Q: The target is a bacterial TfoX N-terminal domain-containing protein: MKPNLKNKYLEKIQGIVFDARPRLSSSSHQLEFKNCFGAVAGYLDNQIFITCGKFGLALRLPPKSLDKLFEQRGVKTLKYFKNGHIKKEYAVIPKYLLEDKIGFKKLIDKSILFAKK

The starting binder is a nanobody, numbered sequentially along its chain: DVQLVESGGGLVQAGGSLGLSCAASGTISRFNVMGWYRQAPGKQREMVATSARGGTTDYADSAKGRFTISRDNAKNTVYLQMNSLKPEDTAVYYCNYIAYEINKPSQRYWGQGTQVTVSS

Computed backbone of the complex, before any changes:
């Protein structure tokens, strides 16, 4: 059975967001998910904080958090396309860090806070 | 559009139990969060419990250990089992449904509410 192409990244990003921060559903902030260059991006009050696509899952983060995060093994810069530009302000989060539930909740909190500024 | 039908409210003695039910119908999104909120006279509406279609649940501190949210995805129905009820649980309980569809803002829907009254 072939997956519905528009649904696989949407299901993944929604699962990750709500597993990490279920209280976003009770928040007064507007959460929405949009297509973005063959990926799906999550927005809070029209500010992007997370994106999911062929590259995996990336968070939009402030410079100090990015500097620290890039010291960890497997963290990569974000390119939406193989020959595209590096998207500043983002880090692609490797699987072992996604699976560190406590650590990932702290990262997504920083991403959410950065989106609200 | 989504329509919500609540049931199960009523009058109960302190220490008793009630089960609430809310069925959603209409255009059901692939991903949604359903839940229960309550509003007591003179107070702001507050979250009681939520259940995402993927299984994640969350509870207000006042509900933990006494209330259990569950859902039946085939029926698009959410349930709230309320045990060890106290007079301060007296409120109108509202079902809430939030649709998260691609390229659209989230859409919130509310039920008409069901009264829960806990006598001392």
């Amino acid at each position: 059975m072939k997956p519905n192409l528009k649904n696989k990244y949407l299901e993944k990003i929604q699962g990750i967001v709500f597993d990490a921060r279920p209280r976003l559903s009770s928040s007064s902030h507007q959460l929405e998910f949009k297509n973005c260059f063959g990926a799906v991006a999550g927005y809070l009050d029209n500010q992007i904080f997370i994106t999911c696509g062929k590259f995996g899952l990336a968070l939009r983060l402030p410079p100090k958090s990015l500097d620290k995060l890039f010291e960890q093994r497997g963290v990569k810069t974000l390119k939406y396309f193989k020959n595209g530009h590096i998207k500043k302000e983002y880090a692609v989060i490797p699987k072992y860090l996604l699976e560190d539930k406590i650590g990932f909740k702290k990262l997504i909190d920083k991403s959410i806070l950065f989106a609200k500024k | 559009d989504v329509q919500l039908v609540e049931s199960g409210g009523g009058l109960v003695q302190a220490g008793g139990s009630l089960g609430l039910s809310c069925a959603a119908s209409g255009t059901i999104s692939r991903f949604n969060v359903m839940g229960w909120y309550r509003q007591a006279p003179g107070k702001q509406r507050e979250m009681v419990a939520t259940s995402a279609r993927g299984g994640t649940t969350d509870y207000a501190d006042s509900a933990k250990g006494r209330f259990t949210i569950s859902r039946d995805n085939a029926k698009n129905t959410v349930y709230l089992q309320m045990n060890s009820l106290k007079p301060e649980d007296t409120a109108v309980y509202y079902c809430n449904y939030i649709a998260y569809e691609i390229n659209k803002p989230s859409q919130r829907y509310w039920g008409q509410g069901t009264q829960v009254t806990v006598s001392s």

A: Every structure and outcome here comes from computer prediction rather than from experiment.

Q: What happens with the binder changes Asp58Ser in CDR2 and Tyr100Arg and Lys104Arg in CDR3?

A: Predicted affinity falls sharply, and no reliable binding arrangement emerges. In the starting design, Asp58 forms a salt bridge with target Arg23, Tyr100 rests against target Phe18, Leu31 and Phe33, and Lys104 makes little contact. Losing the bridge and putting a charge into a hydrophobic patch could both hurt.

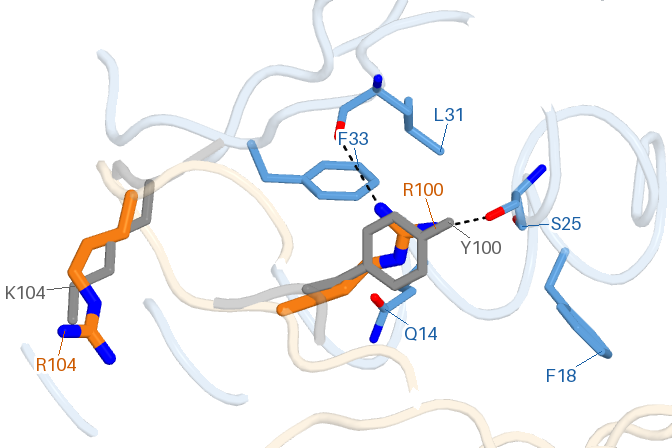
Tyr100Arg and Lys104Arg, with old side chains gray, new ones orange, and target residues including Phe18, Leu31 and Phe33 blue. Here and below, any dashes link polar atoms that lie close in one sampled model; the discussion ignores those that don't recur across predictions.

Q: How about Ile98Ala with Tyr100Glu, both in CDR3?

A: This variant scores far below the starting design and cannot be placed with confidence. Alanine shortens a side chain that meets target Ser25, while glutamate probably suits the hydrophobic surroundings of Tyr100 poorly.

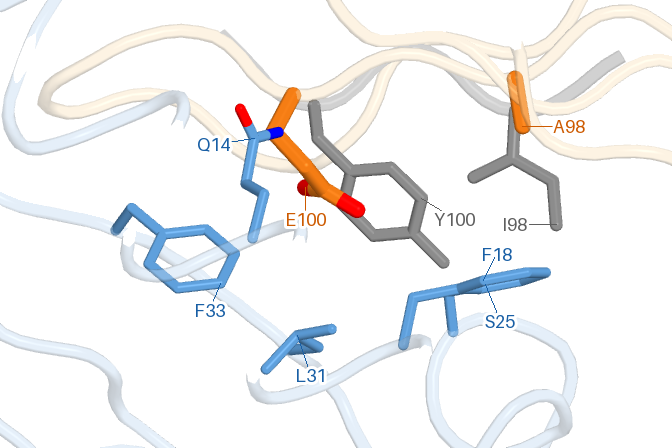
Ile98Ala and Tyr100Glu with target Phe18, Ser25, Leu31 and Phe33.

Q: And Pro105Arg with Ser106Ala, further along CDR3?

A: Predicted affinity rises, making this the current lead. Proline only grazes the target, whereas Arg105 hydrogen-bonds to target Gln30 and forms a salt bridge with Glu32. Those gains may outweigh the loss of serine's hydrogen bond to the backbone of target Leu31.

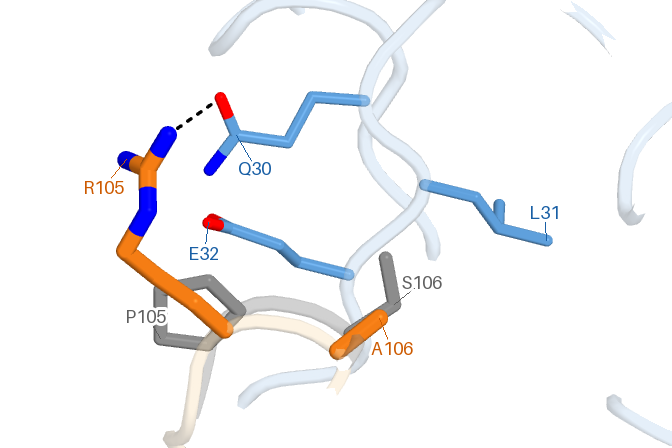
Pro105Arg and Ser106Ala with target Gln30, Leu31 and Glu32.

Q: What does Asn103Ser do in the same loop?

A: It ranks far lower than the current lead, with no dependable pose. Asn103 pairs backbone to backbone with target Phe33, and its side chain hydrogen-bonds to the backbone of target Asn35. Serine may be too short to make that second link.

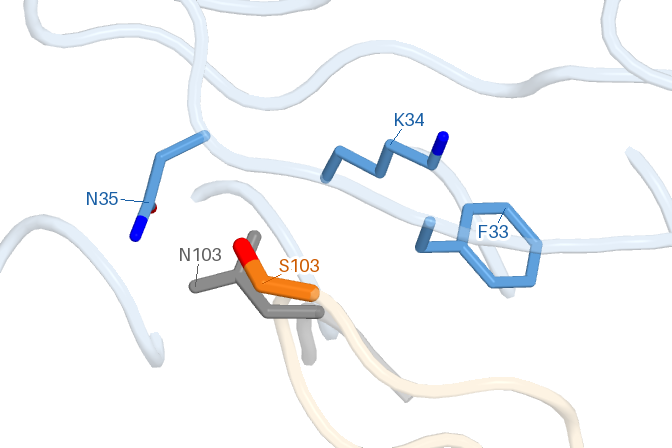
Asn103Ser with target Phe33, Lys34 and Asn35.

Q: What if Tyr100Asn and Asn103Gly come together?

A: Predicted affinity falls steeply, and the binder's placement becomes uncertain. The variant removes both the ring that covers the target's hydrophobic patch and the amide that reaches target Asn35. Glycine may also loosen the loop.

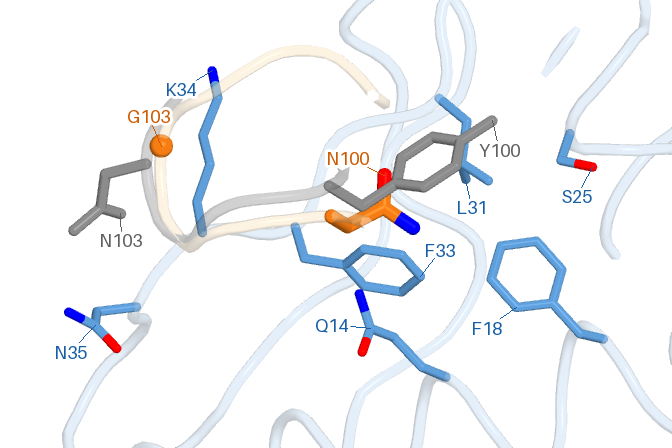
Tyr100Asn and Asn103Gly with target Phe18, Leu31, Phe33 and Asn35.

Q: How do Thr57Asp and Asp58Lys in CDR2 fare with Arg108Phe in CDR3?

A: They score far below the current lead and yield no trustworthy complex. Thr57 only brushes target Pro22, but Lys58 would put a positive charge near target Arg23, and phenylalanine cannot reproduce the hydrogen bond from Arg108 to the backbone of target Ser25. Their individual effects cannot be separated.

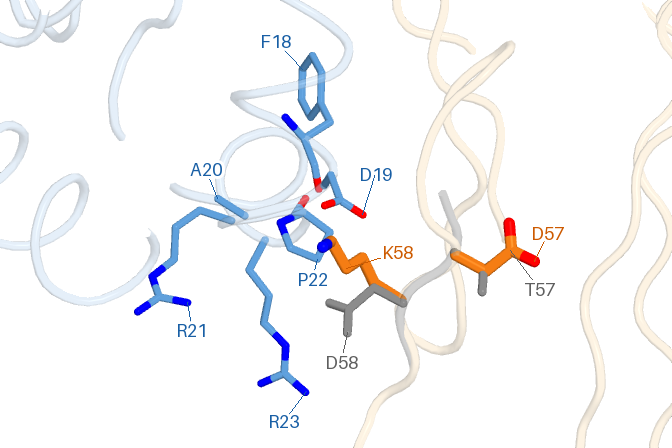
Thr57Asp and Asp58Lys, overlaid on the earlier design's pose, with target Asp19, Pro22 and Arg23.

Q: What about Arg108Tyr alone?

A: There is a large fall in predicted affinity. Tyrosine merely skims target Ser25 and His29, and the bond to the Ser25 backbone disappears. Binder Thr56 gains a hydrogen bond to target Asp19, but contacts with target Asn7 and Ser26 are lost. Arginine's long, flexible hydrogen-bond donor seems to matter here.

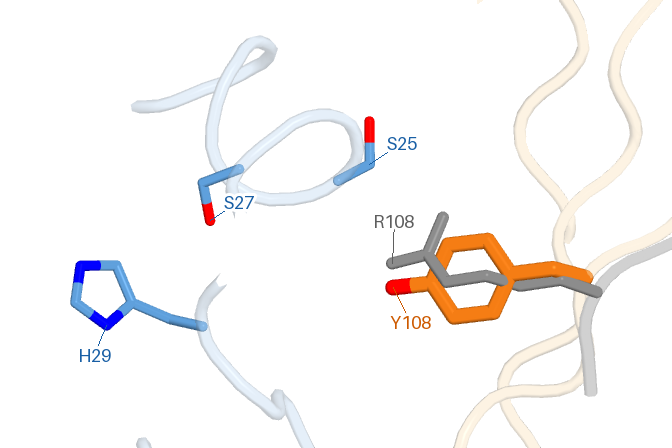
Arg108Tyr with target Ser25, Ser27 and His29.

Q: Where does Tyr59Trp, in CDR2, land?

A: It ranks lower. Position 59 bonds to target Arg23 through its own backbone, and tryptophan keeps that bond, so the local contact doesn't explain the result. Losses elsewhere, including the hydrogen bond from binder Arg105 to target Gln30, may contribute.

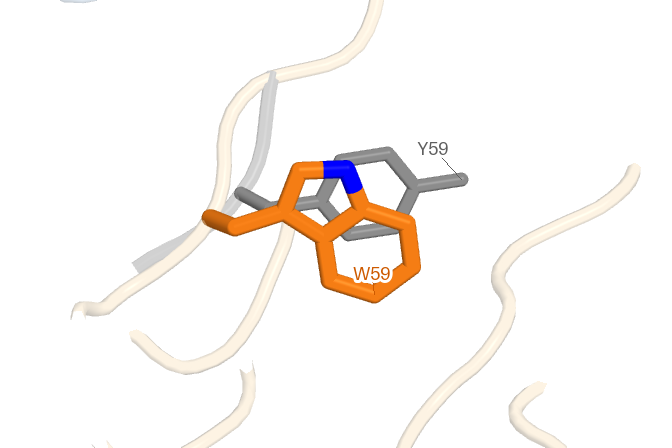
Tyr59Trp, with no target residue near enough to be drawn.

Q: And Ile102Phe in CDR3?

A: That scores far below the current lead. Isoleucine nestles among target Leu10, Phe33, Lys34, Asn35 and Val40. Phenylalanine keeps most of these neighbours, but leaves Phe33 and reaches Met1 and Lys6. The rigid ring probably fits this site less well than an aliphatic side chain.

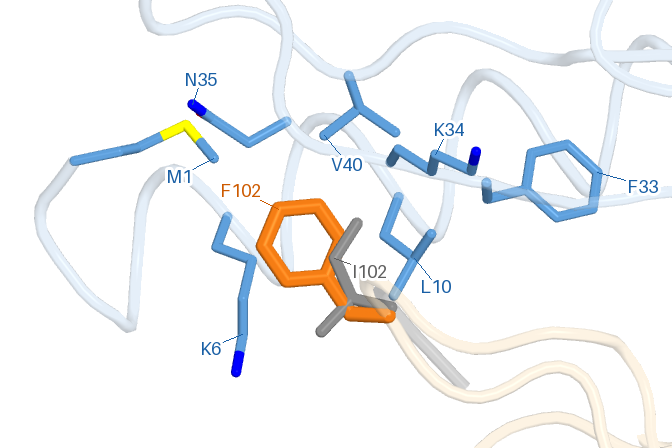
Ile102Phe with target Met1, Lys6, Leu10, Phe33 and Val40.

Q: What comes of Phe31Tyr in CDR1 together with Ile98Leu?

A: Predicted affinity falls. Position 31 still lies against target Gln14 and Phe18, and position 98 against Ser25. Binder Arg30 loses touch with target Asn7, but the contacts offer no clear explanation.

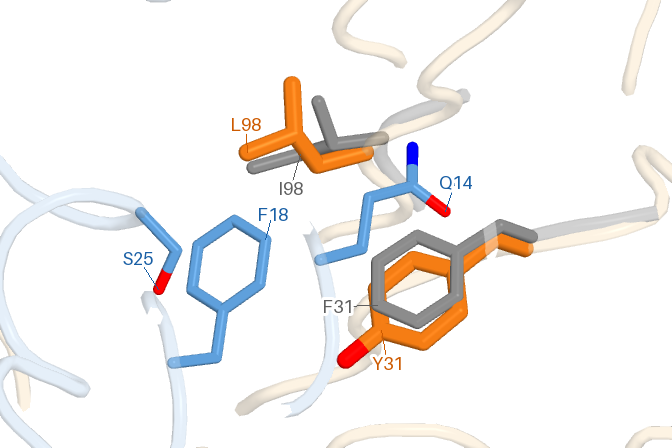
Phe31Tyr and Ile98Leu with target Gln14, Phe18 and Ser25.

Q: How does Asn103Trp compare?

A: It ranks far lower, and its binding mode is unresolved. A bulky indole is unlikely to mimic asparagine's link to the backbone of target Asn35. Since the smaller serine also does poorly, the position seems to need the amide's particular length and bonding geometry.

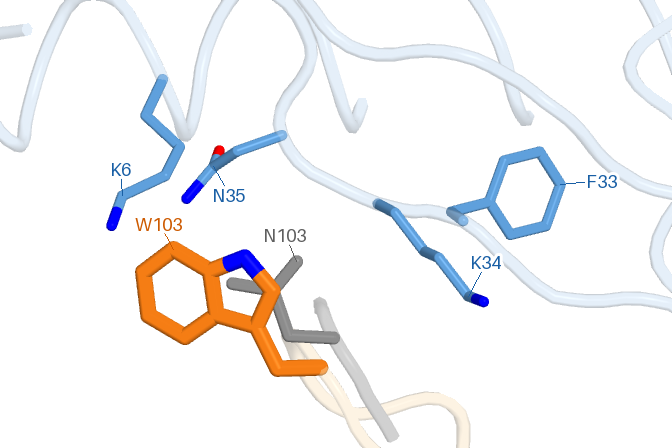
Asn103Trp, overlaid on the earlier design's pose, with target Lys6, Phe33, Lys34 and Asn35.

Q: What is the effect of Val33Ile in CDR1?

A: It scores above the current lead and takes its place, keeping Arg105 and Ala106. Valine touches target Phe18 and Ser25, while isoleucine touches only Phe18. Elsewhere, binder Thr56 gains a hydrogen bond to target Asp19, and binder Lys64 no longer sits near the like-charged target Arg23. The extra methyl group may seat the binder a little differently.

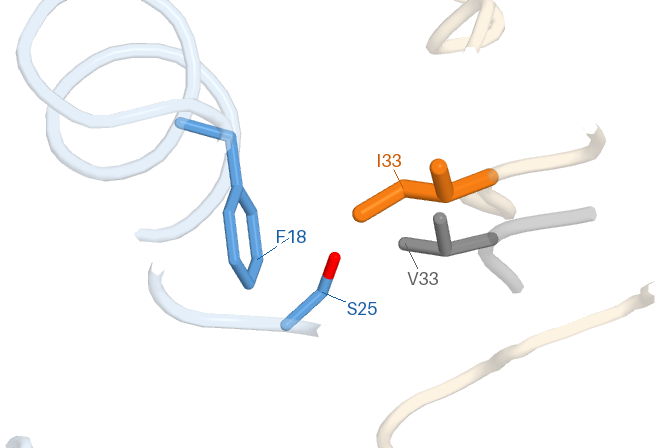
Val33Ile with target Phe18 and Ser25.

Q: What about Ile33Ala, Asn103Glu and Arg105Asn together?

A: Predicted affinity falls a long way, leaving no credible pose. Alanine would retreat from target Phe18, glutamate brings a charge where Asn103 bonds to the target backbone, and Asn105 may not reach target Gln30. Any of these could contribute.

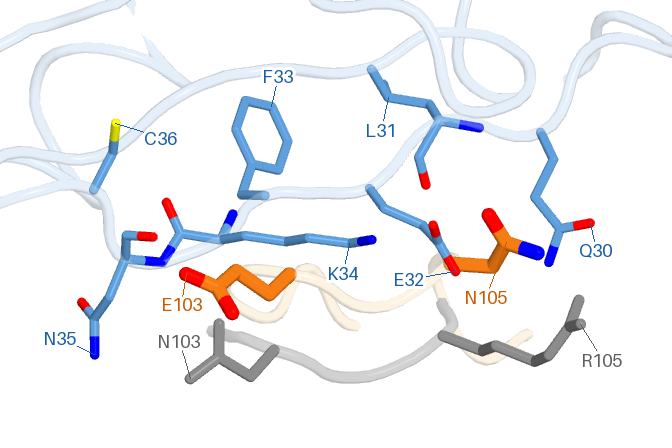
Asn103Glu and Arg105Asn, overlaid on the earlier design's pose, with target Gln30, Glu32, Phe33 and Asn35.

Q: How does Phe31Asp do?

A: It ranks lower than the current lead. The phenyl ring lies across target Gln14, Gly15 and Phe18, whereas aspartate sits against target Glu11. Trading nonpolar packing for two neighbouring negative charges is the likely cost.

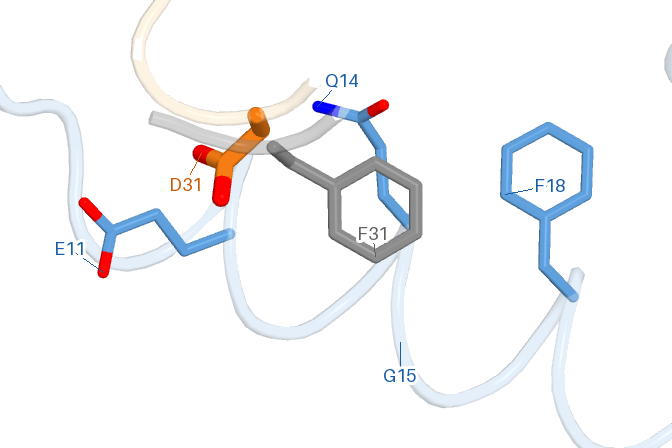
Phe31Asp with target Glu11, Gln14, Gly15 and Phe18.

Q: And Gly54Asn in CDR2, combined with Ile102Leu and Arg105Lys?

A: Predicted affinity rises, and all three changes join the current lead. Asn54 hydrogen-bonds to target Asp19, where glycine has no consistent contact. Leu102 keeps isoleucine's packing against target Leu10, Lys34, Asn35 and Val40, while Lys105 gives up the bond to target Gln30. Binder Asn103 also gains a further bond to Asn35. The new hydrogen bonds plausibly help, though no single change can take the credit.

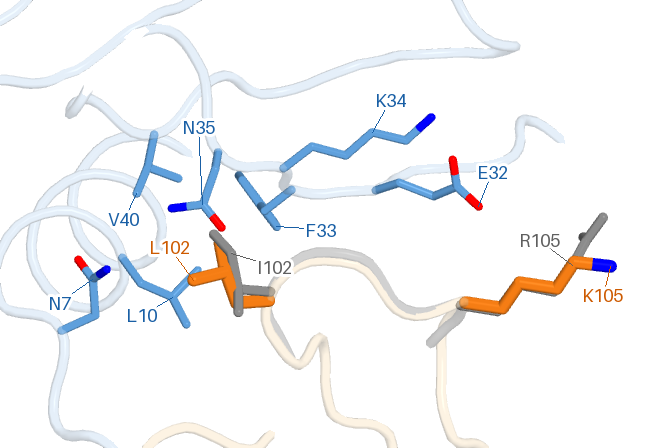
Ile102Leu and Arg105Lys with target Leu10, Glu32, Lys34, Asn35 and Val40.

Q: What do Thr56Asn and Asp58Ala do in CDR2?

A: The pair scores below the current lead. Asn56 preserves the hydrogen bond to target Asp19. Ala58 still meets target Pro22 but loses both the packing and the salt bridge with Arg23, which is the likelier cause.

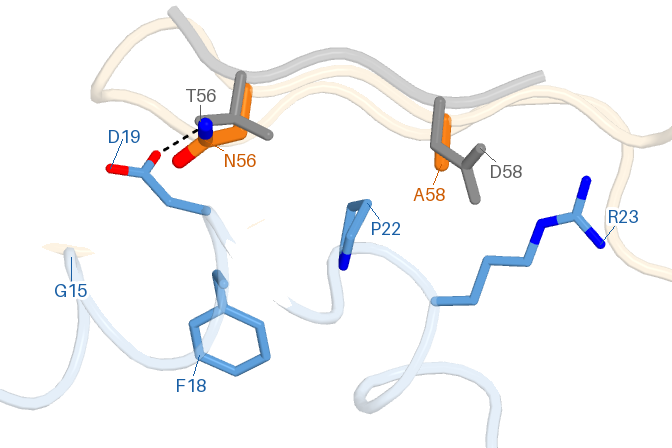
Thr56Asn and Asp58Ala with target Asp19, Pro22 and Arg23.

Q: How about Phe31Met?

A: Predicted affinity falls. Methionine stays against target Gln14 but loses Phe18, and binder Asn54 no longer bonds to target Asp19. Being hydrophobic is apparently not enough here, perhaps because a flat ring meets Phe18 better.

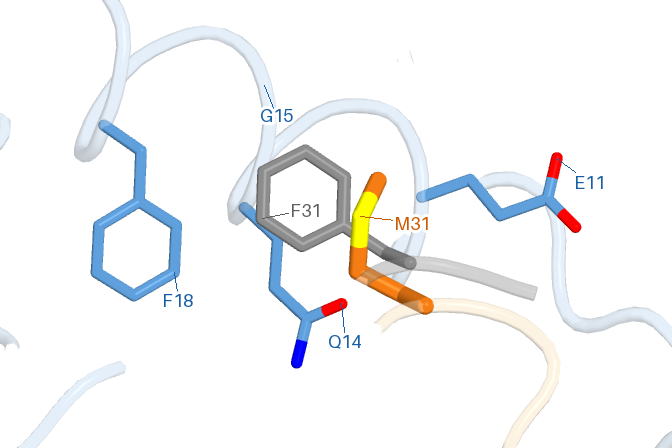
Phe31Met with target Glu11, Gln14, Gly15 and Phe18.

Q: What does Arg108Tyr do on the current lead as it now stands?

A: It ranks lower, though the drop is smaller than on the earlier lead. Tyrosine again forfeits the hydrogen bond to the backbone of target Ser25, and framework Tyr37 of the binder loses contact with target Ser26. A loss in both backgrounds suggests that arginine's bond matters.

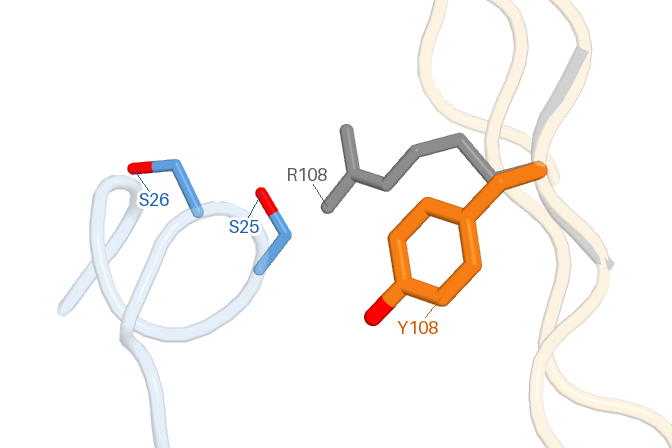
Arg108Tyr with target Ser25 and Ser26.

Q: And Phe31Tyr with Tyr100Asp?

A: This variant scores far below the current lead. Tyr31 now meets target Glu11 instead of Phe18. Asp100 keeps its backbone hydrogen bond to target Gln14 and its contact with Phe33, but loses Phe18 and Leu31. With that bond intact, the lost hydrophobic packing looks the more likely cause.

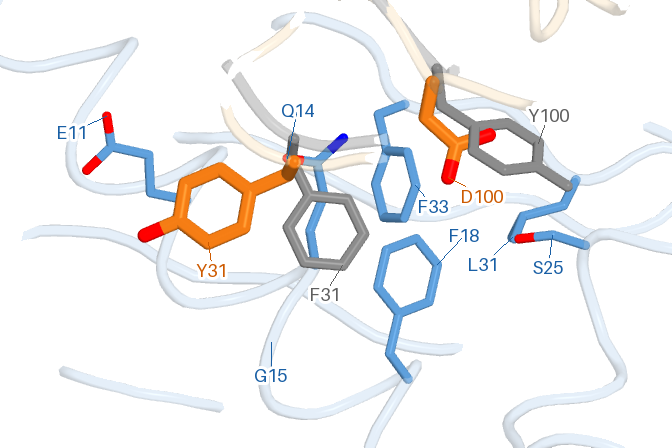
Phe31Tyr and Tyr100Asp with target Glu11, Gln14, Phe18, Leu31 and Phe33.

Q: Which design ranks highest overall?

A: The one carrying Val33Ile, Gly54Asn, Ile102Leu, Pro105Lys and Ser106Ala. It scores far above the starting design, and its interface is predicted with confidence.

Its sequence is: DVQLVESGGGLVQAGGSLGLSCAASGTISRFNIMGWYRQAPGKQREMVATSARNGTTDYADSAKGRFTISRDNAKNTVYLQMNSLKPEDTAVYYCNYIAYELNKKAQRYWGQGTQVTVSS

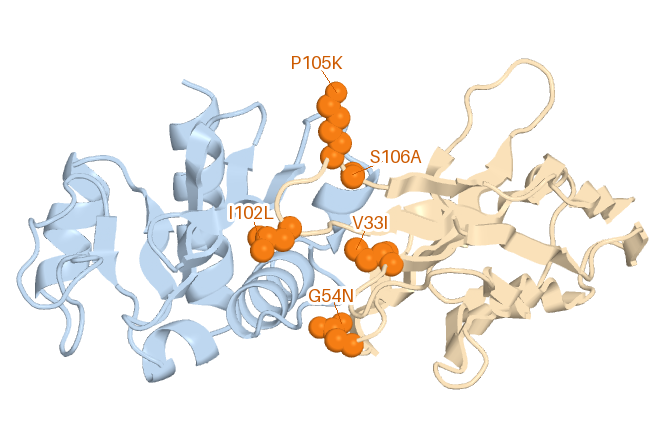
The whole final complex, with the target pale blue, the binder pale orange and side chains that differ from the start as orange spheres.

Q: What does this target want from a binder?

A: The predictions favor hydrophobic packing flanked by well-placed polar groups. Binder Phe31, Ile33 and Tyr100 gather around target Phe18, with Tyr100 also covering Leu31 and Phe33. Binder position 102 suits leucine or isoleucine, beside target Leu10 and Val40.

Among the polar residues, Asn103 and Arg108 bond to the target backbone at Asn35 and Ser25, and each loses predicted affinity when replaced alone. Binder Asp58 pairs with target Arg23, while binder Asn54 and Thr56 offer hydrogen bonds to target Asp19. The case for these three and for Tyr100 is less direct, because they change only alongside other positions.

The predictions argue against charged or small polar residues at 100, aspartate or methionine at 31, and larger rings at 59 or 102. They also disfavor giving up the negative charge at 58, the asparagine at 103 or the arginine at 108.